# Reading a nanobody interface, replacement by replacement

The starting design is a nanobody (VHH) that lies across several strands and neighbouring loops of its target, a SLAP domain-containing protein from Bacillaceae. All structures and binding changes here are computed predictions, not laboratory measurements.

Target sequence: MQNLTFESAWSKTISNKDRKQIERAFSDAVFDTVNSIYLSPLWQAINHKNHLLITVLIHNTTQQDLSFHNTKMRYIEGNQIVAEHSFTIPSLVIEPQTSMPWTFIFPVDSMRIRAALKNGKLEIVDSE

Starting binder: EVQLVESGGGLVQPGGSLRLSCTASGMSSSLFFMGWYRQAPGNQRELAATINHNGVIEYADSVKGRFTISRDKNTVYLQMNSLKPEDTAVYYCHLLEYLNIWTEREYWGQGTQVTVSS

Backbone model:
Amino acid sequence: MQNLTFESAWSKTISNKDRKQIERAFSDAVFDTVNSIYLSPLWQAINHKNHLLITVLIHNTTQQDLSFHNTKMRYIEGNQIVAEHSFTIPSLVIEPQTSMPWTFIFPVDSMRIRAALKNGKLEIVDSE
Amino acid sequence: EVQLVESGGGLVQPGGSLRLSCTASGMSSSLFFMGWYRQAPGNQRELAATINHNGVIEYADSVKGRFTISRDKNTVYLQMNSLKPEDTAVYYCHLLEYLNIWTEREYWGQGTQVTVSS
């Protein structure tokens, strides 16, 4: 049984519309194999400083805490890698059987091509 | 209402070090960038260093290897080593806070003078 959890600041600031969208993404999630990490896309944008902001619902369907230590992630549109960066986020730990929304911000120098912000997905590259 | 409280700065000899700090109070979001921009007389304000909620750090090329930014909760620190006369500027704490990924709030500190001269 998978649980949906919000980081405390998210709980305080999220609009009702956005909460319902996340809840729908959670209820609609389908996992081909349990005991893995899945990332459901939610939102993407480029800010005025040209950073790529990627919001996903992180699904930890495993029996272990998920943490991010030198974790390589790629944002892909179609067959093209748009951005790639290794994240270390000590404050982000996702408990077993827990889904949580999170926004990853890719630095400008990690951009390989210009983002179209269409049909993109975020992936964890290595087996973590 | 967000307030940025800066400290540090001053006069140092070339090769010296300074440490700046900035604390943001009143933040309502966990999605943000925080760091320093600097402005020398006659120049535009430029990025020196920034760190975001994911711990991603960006430096201007001119300070790489000499400056180190770090964060502890709502406080950021800029350790400035091997200071050069060209680092002389007013250093402004900067916060870019997001209510959602489309809605930004930008805040600036009052500025802290750093002077590097013999």
């Amino acid at each position: 049984m998978q649980n949906l959890t919000f980081e405390s600041a998210w709980s305080k600031t999220i609009s009702n519309k956005d909460r319902k969208q996340i809840e729908r993404a959670f209820s609609d999630a389908v996992f081909d194999t349990v005991n893995s990490i899945y990332l459901s896309p939610l939102w993407q944008a480029i800010n005025h400083k040209n950073h790529l902001l990627i919001t996903v619902l992180i699904h930890n369907t495993t029996q272990q805490d998920l943490s991010f230590h030198n974790t390589k992630m790629r944002y892909i549109e179609g067959n093209q890698i748009v951005a790639e960066h290794s994240f270390t986020i000590p404050s982000l730990v996702i408990e077993p059987q827990t889904s949580m929304p999170w926004t990853f911000i890719f630095p400008v120098d990690s951009m390989r091509i210009r983002a179209a912000l269409k049909n993109g997905k975020l992936e964890i590259v290595d087996s973590e | 209402e967000v307030q940025l409280v800066e400290s540090g700065g001053g006069l140092v000899q070339p090769g010296g070090s300074l440490r700046l700090s900035c604390t943001a109070s009143g933040m309502s979001s966990s999605l943000f960038f925080m760091g320093w921009y600097r402005q020398a007389p006659g120049n535009q304000r430029e990025l020196a260093a920034t760190i975001n909620h994911n711990g991603v750090i960006e430096y201007a090329d001119s300070v790489k290897g000499r400056f180190t930014i770090s964060r502890d909760k709502n406080t950021v620190y800029l350790q400035m080593n091997s200071l050069k006369p060209e680092d002389t500027a007013v250093y402004y704490c900067h916060l870019l806070e997001y209510l959602n990924i489309w809605t930004e709030r930008e805040y600036w500190g009052q500025g802290t003078q750093v002077t590097v001269s013999s």

Numbering runs sequentially along each chain, not by an antibody scheme. In the binder's CDR1 and CDR2, Leu31, Phe33, Asn52 and His53 gather around target Ile105, while binder Asn54 and Val56 cover target Phe87. CDR3 lies along target Trp43 to His48, and framework Tyr37 hydrogen-bonds to target Lys49. Each trial modifies the best design so far, called the parent sequence, and is compared with it.

## 1. S28L

Binder Ser28 in CDR1 only grazes target Thr13, so what does S28L do? Predicted binding is about the same, and the parent sequence stays. Leucine merely brushes target Ala9, and a new contact between binder Met27 and target Lys12 brings no evident benefit.

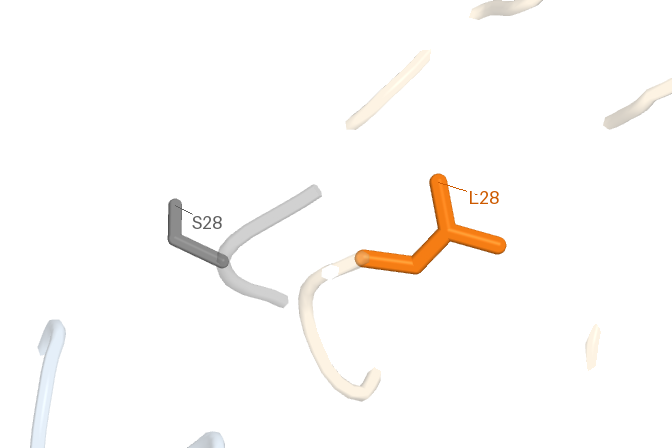
S28L is shown with the old binder laid onto the new pose, the old side chain gray and the new one orange; target residues, blue in close-ups, are too distant to appear here. Only one of the repeated predictions is pictured each time, with dashes for its possible hydrogen bonds; the description keeps to bonds found in a majority of the models.

## 2. Y98R+E106D

In CDR3, Tyr98 hydrogen-bonds to target Asn47 and rests against Leu53, while binder Glu106 skims target His48 and Lys49. How does Y98R+E106D fare? The predicted loss is large. The variant cannot be placed reliably; losing the aromatic ring may matter, but this trial cannot separate the replacements.

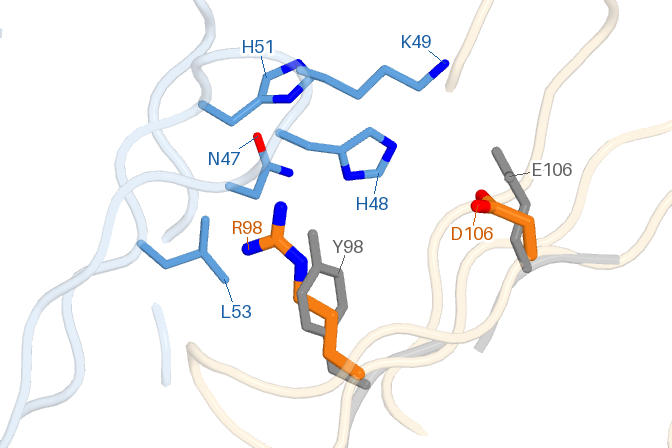
Y98R+E106D is laid onto the earlier pose, with target Asn47, His48, Lys49, His51 and Leu53.

## 3. Y98Q

What if Y98Q alone replaces the tyrosine beside target Asn47 and Leu53? Predicted binding is far weaker, and no dependable arrangement emerges. Glutamine can still hydrogen-bond, which suggests that polarity cannot substitute for the ring's broad packing surface.

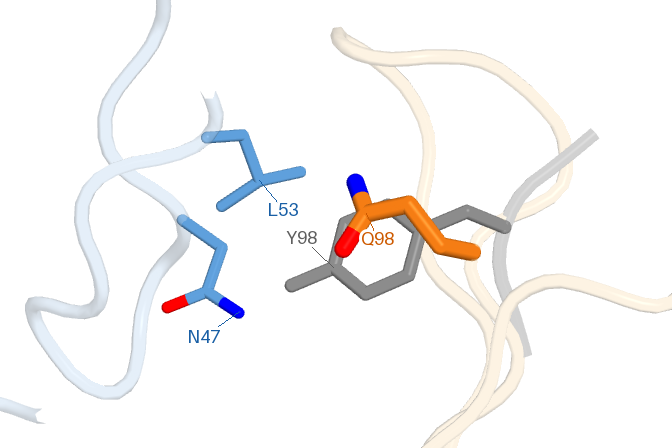
Y98Q appears with target Asn47 and Leu53.

## 4. L31Y

Binder Leu31 nestles against target Thr103 and Ile105. What follows from L31Y? It is predicted to destabilize the complex severely. There is no trustworthy structure to inspect, but tyrosine may be too bulky for a spot that fits leucine.

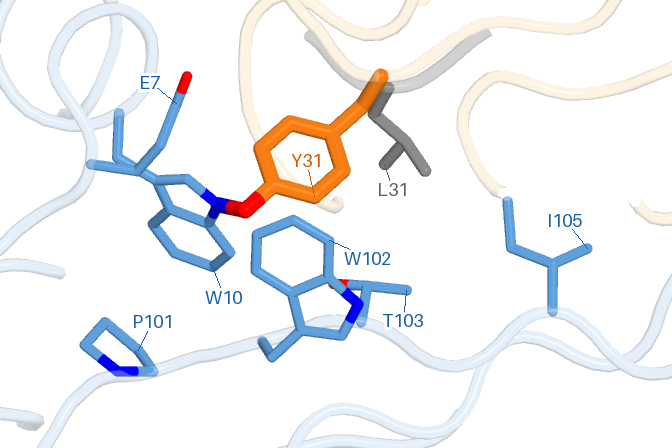
L31Y is shown among target Glu7, Trp10, Pro101, Trp102, Thr103 and Ile105.

## 5. H53S

His53 in CDR2 contacts target Trp102 and Ile105 and hydrogen-bonds to the backbone of Thr103. What happens with H53S? Predicted binding is stronger, and H53S joins the parent sequence.

Serine gives up the hydrogen bond and only brushes target Ile89 and Ile105, but binder Asn54 now also settles against Ile105. The smaller side chain may let the loop seat more comfortably. A residue with many contacts is not necessarily the best occupant of its position.

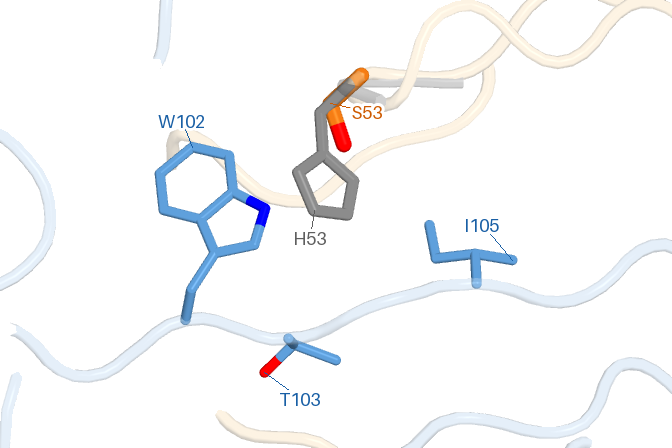
H53S appears beside target Trp102, Thr103 and Ile105.

## 6. F33R+L99N

Binder Phe33 lies against target His51 and Ile105, whereas Leu99 in CDR3 hardly reaches target Thr13. What does F33R+L99N do? The variant is far less likely to bind, by the model, and its placement is uncertain. Putting a charge against hydrophobic Ile105 is a plausible cause, though L99N may contribute.

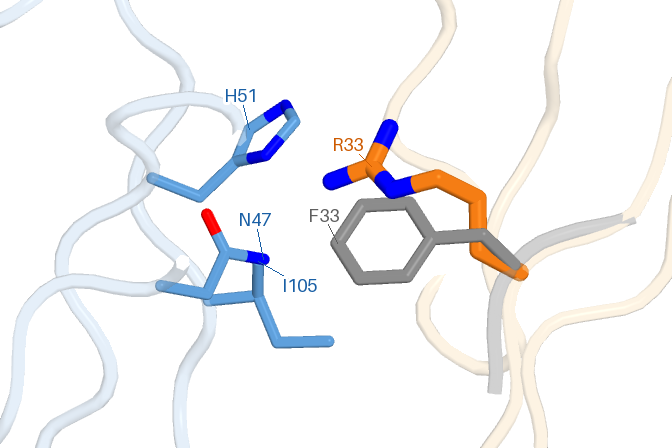
F33R is laid onto the earlier pose, with target Asn47, His51 and Ile105.

## 7. Y98F

Binder Tyr98 still hydrogen-bonds to target Asn47 and contacts Leu53. What comes of removing its hydroxyl with Y98F? The result is a predicted loss, milder than with glutamine. Phenylalanine keeps the Leu53 contact but loses the hydrogen bond, so both ring and hydroxyl appear to contribute.

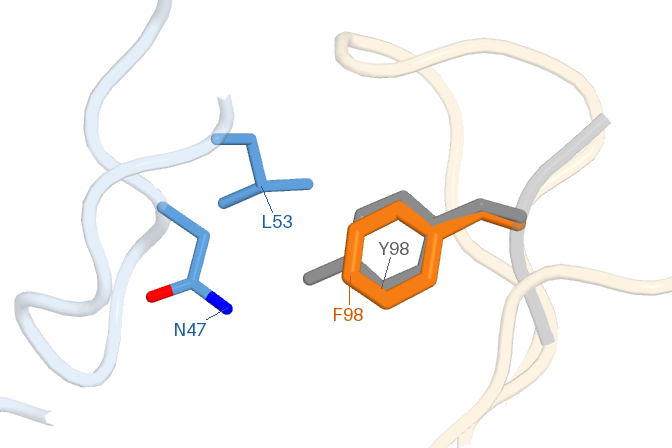
Y98F is shown with target Asn47 and Leu53.

## 8. N52Q

Asn52 in CDR2 sits against target Ile105. How does N52Q fare? It is predicted to be very harmful, leaving no reliable binding arrangement. Glutamine keeps the amide but is a carbon longer, so the fit here probably depends on length.

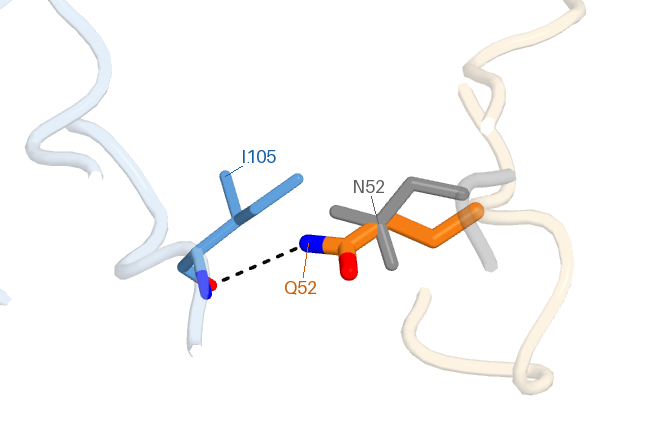
N52Q appears next to target Ile105.

## 9. W102F

The binder's own Trp102, in CDR3, leans on target Trp43. What does W102F change? It is predicted to be harmless but no improvement, so tryptophan stays. Phenylalanine contacts target Trp43 and Ala45, and binder Glu106 gains a salt bridge to target Lys49. A smaller aromatic ring seems sufficient.

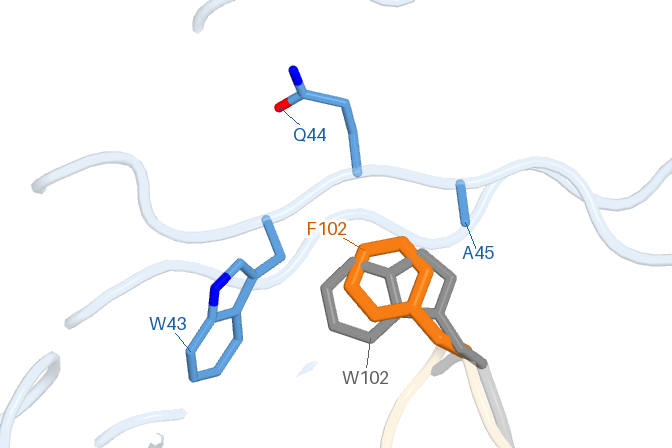
W102F is shown with target Trp43, Gln44 and Ala45.

## 10. L96E

Leu96 in CDR3 rests against target His48. What happens when L96E puts a charge there? A predicted gain results, and L96E is carried forward.

Glutamate keeps the contact with His48, adds a hydrogen bond to it and forms a salt bridge with target Lys49. Binder Ser30 also gains a hydrogen bond to target Trp10. An acid probably complements this polar, positively charged target loop better than leucine does.

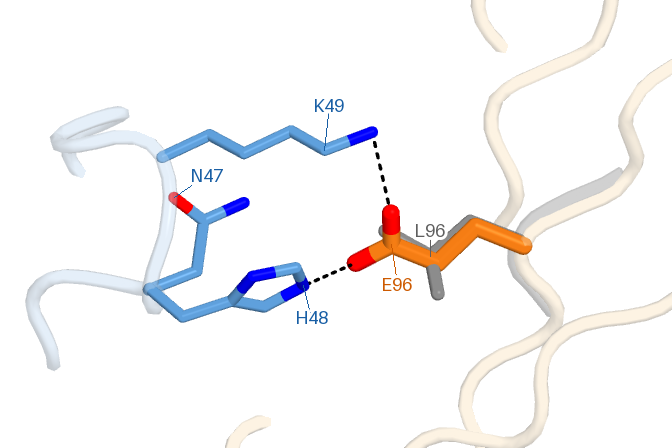
L96E appears beside target Asn47, His48 and Lys49.

## 11. S28D

Binder Ser28 lies just within reach of target Ala9 and Thr13. What does S28D bring? Predicted binding is essentially unchanged, and serine stays. Aspartate skims those residues and target Lys12 without forming a salt bridge, so its charge apparently adds little.

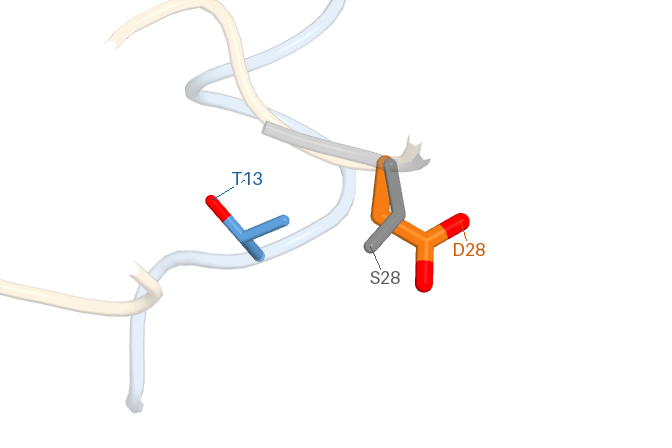
S28D is shown with target Thr13.

## 12. S28I+R105T

Binder Ser28 remains loosely near target Ala9 and Thr13, and Arg105 in CDR3 has no lasting target contact. How does S28I+R105T fare? The pair is predicted to stabilize the complex, and both enter the parent sequence.

Ile28 rests against target Thr13, while binder Thr105 makes no steady contact. Binder Ser30 loses its bond to target Trp10, and binder Asn54 its contact with target Ile105. The new packing may help, but neither replacement is tested alone.

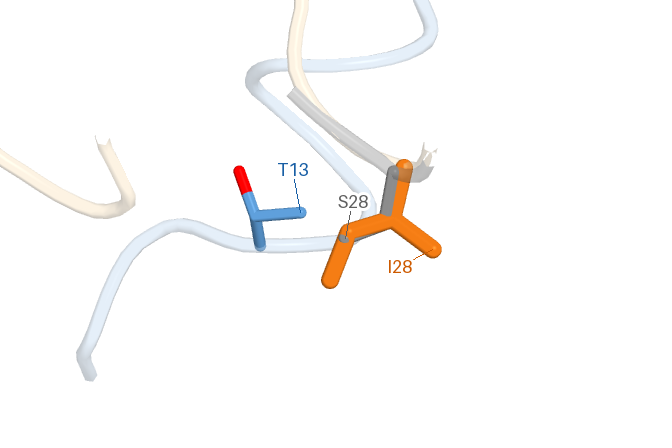
S28I appears with target Thr13.

## 13. F32Y

Phe32 in CDR1 only grazes target Ile105. What does F32Y do? Predicted binding holds steady, and phenylalanine is kept. Tyrosine makes the same marginal contact, suggesting that its hydroxyl has room but no useful role.

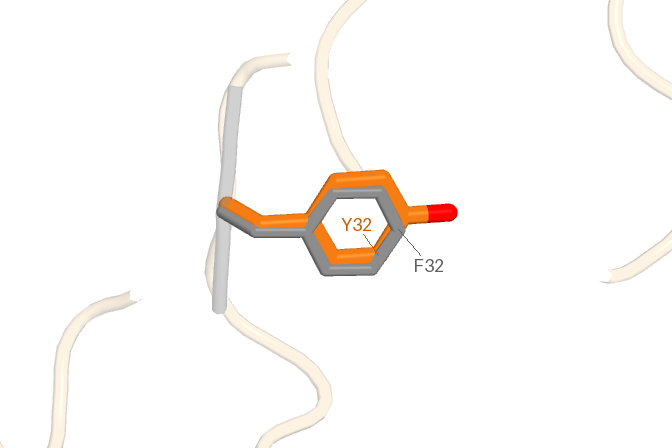
F32Y is shown with no target residue near enough to draw.

## 14. N54G

Binder Asn54 lies against target Phe87 and Ile89 and hydrogen-bonds to target Trp102 and the Thr103 backbone. What follows from N54G? Predicted binding is much weaker. Glycine loses those bonds and only skims target Phe87, Thr88 and Ile89. A regained bond from binder Glu96 to target His48 does not compensate, so Asn54 looks like an anchor.

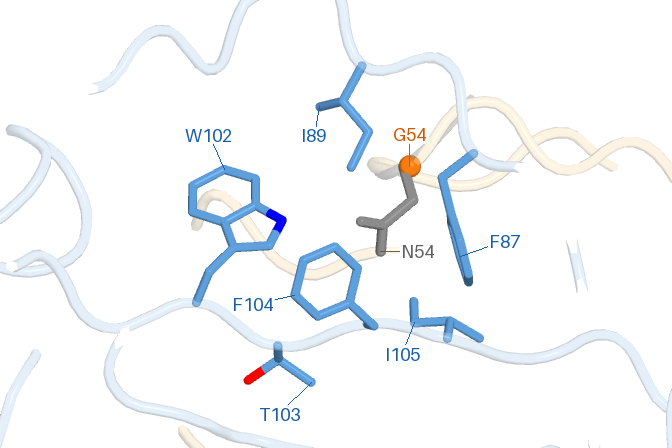
N54G is shown among target Phe87, Ile89 and Trp102 through Ile105.

## 15. S29A+F32E

Binder Ser29 and Phe32 lightly touch target Ala9 and Ile105, respectively. What does S29A+F32E do? It brings a large predicted loss. Ala29 stays peripheral and Glu32 has no steady target contact. Although some contacts appear elsewhere, binder Ile28, Val56 and Tyr98 lose their packing against target Thr13, Phe87 and Leu53, respectively. The ring at binder position 32 may support the loops' shape, though S29A cannot be excluded.

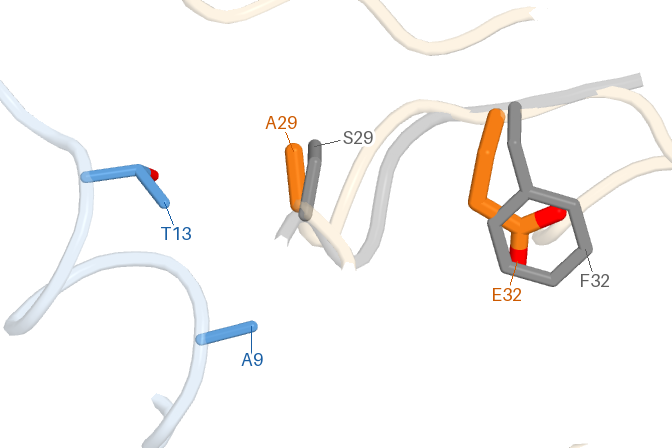
S29A+F32E appears with target Ala9 and Thr13.

## 16. F32N+E96T

Binder Phe32 brushes target Ile105, and binder Glu96 pairs with target Lys49. How does F32N+E96T fare? By the model, this variant is much less likely to bind. Neither new residue holds a target contact. Other contacts shift, with binder Ile28, Ser30 and Val56 losing their hold on target Thr13, Glu7 and Phe87. The missing salt bridge, the missing ring or both could be responsible.

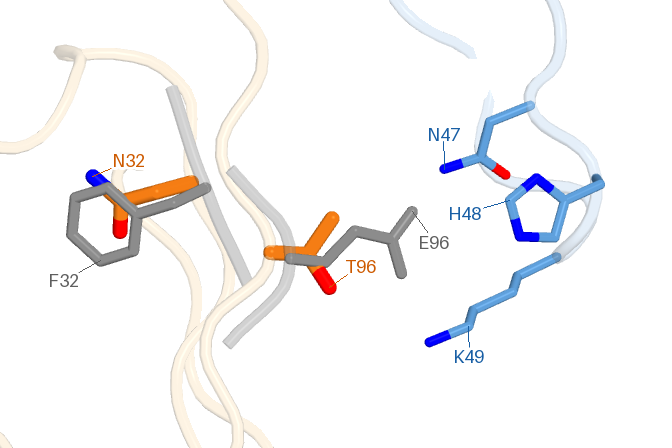
F32N+E96T is shown with target Asn47, His48 and Lys49.

## 17. V56Y+E106D

Val56 in CDR2 sits against target Phe87 and Pro107, while binder Glu106 grazes target Lys49. What comes of V56Y+E106D? The pair is predicted to be strongly harmful. Tyr56 keeps Pro107 but trades Phe87 for target His85, and Asp106 has no steady contact. Binder Ser30, Asn54 and Glu58 lose hydrogen bonds to target Glu7, the Thr103 backbone and His51. The larger ring may displace CDR2, but its effect is not isolated.

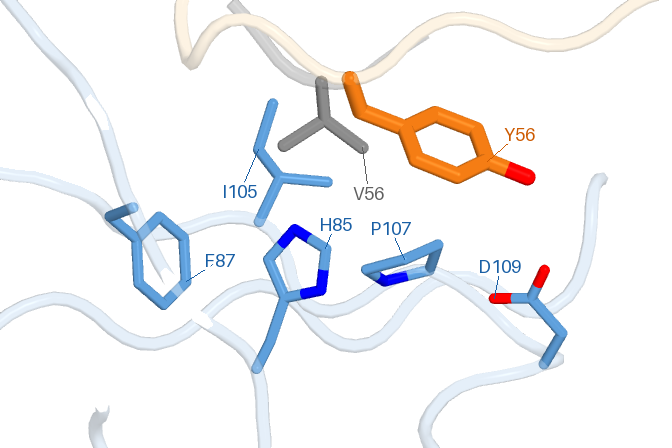
V56Y appears among target His85, Phe87, Ile105, Pro107 and Asp109.

## 18. E104S

Glu104 in CDR3 lies against target His48. What does E104S change? Predicted binding is about level, and the parent sequence stays. Serine loses that contact, and binder Trp102 leaves target Ala45, so both contacts seem dispensable.

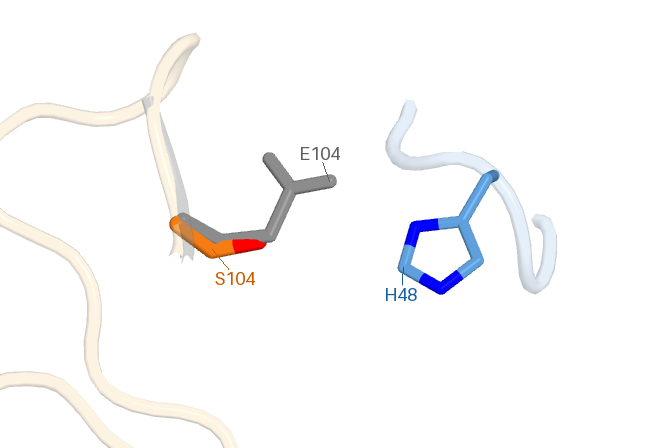
E104S is shown beside target His48.

## The resulting design

The best design carries S28I+H53S+L96E+R105T. Its interface is confidently modelled, and its predicted binding is far stronger than that of the starting design.

Final sequence: EVQLVESGGGLVQPGGSLRLSCTASGMISSLFFMGWYRQAPGNQRELAATINSNGVIEYADSVKGRFTISRDKNTVYLQMNSLKPEDTAVYYCHLEEYLNIWTETEYWGQGTQVTVSS

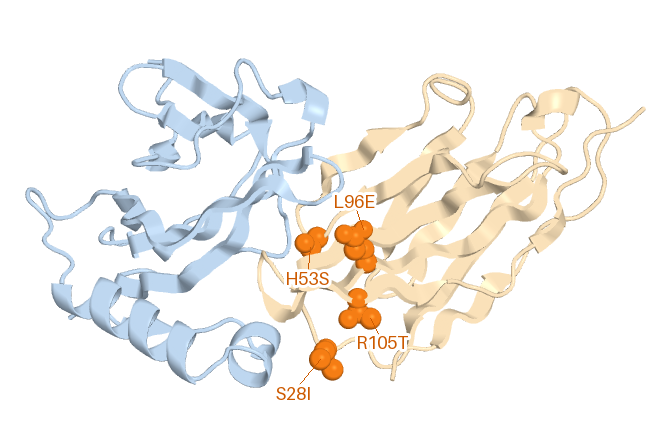
The whole final complex shows the target in pale blue and the binder in pale orange, with side chains that differ from the start as orange spheres.

## What this target wants

Around target Phe87 and the strand from Trp102 to Ile105, the predictions favor a close fit: hydrophobic Leu31 and Phe33 on the binder, short Asn52, small Ser53, hydrogen-bonding Asn54 and compact Val56. Near target Asn47 to Lys49, they favor tyrosine at binder position 98 and an acid at 96. Binder Ile101, never varied, and an aromatic residue at 102 cover target Trp43. At the edge, binder Ile28 is favored together with Thr105, while position 104 tolerates serine.

The predictions argue against enlarging binder positions 31 or 52, removing the side chain at 54, or giving up the ring or hydroxyl at 98. Less certainly, because the evidence comes from paired replacements, they also disfavor a positive charge at 33, a bulky ring at 56 and loss of the aromatic ring at 32.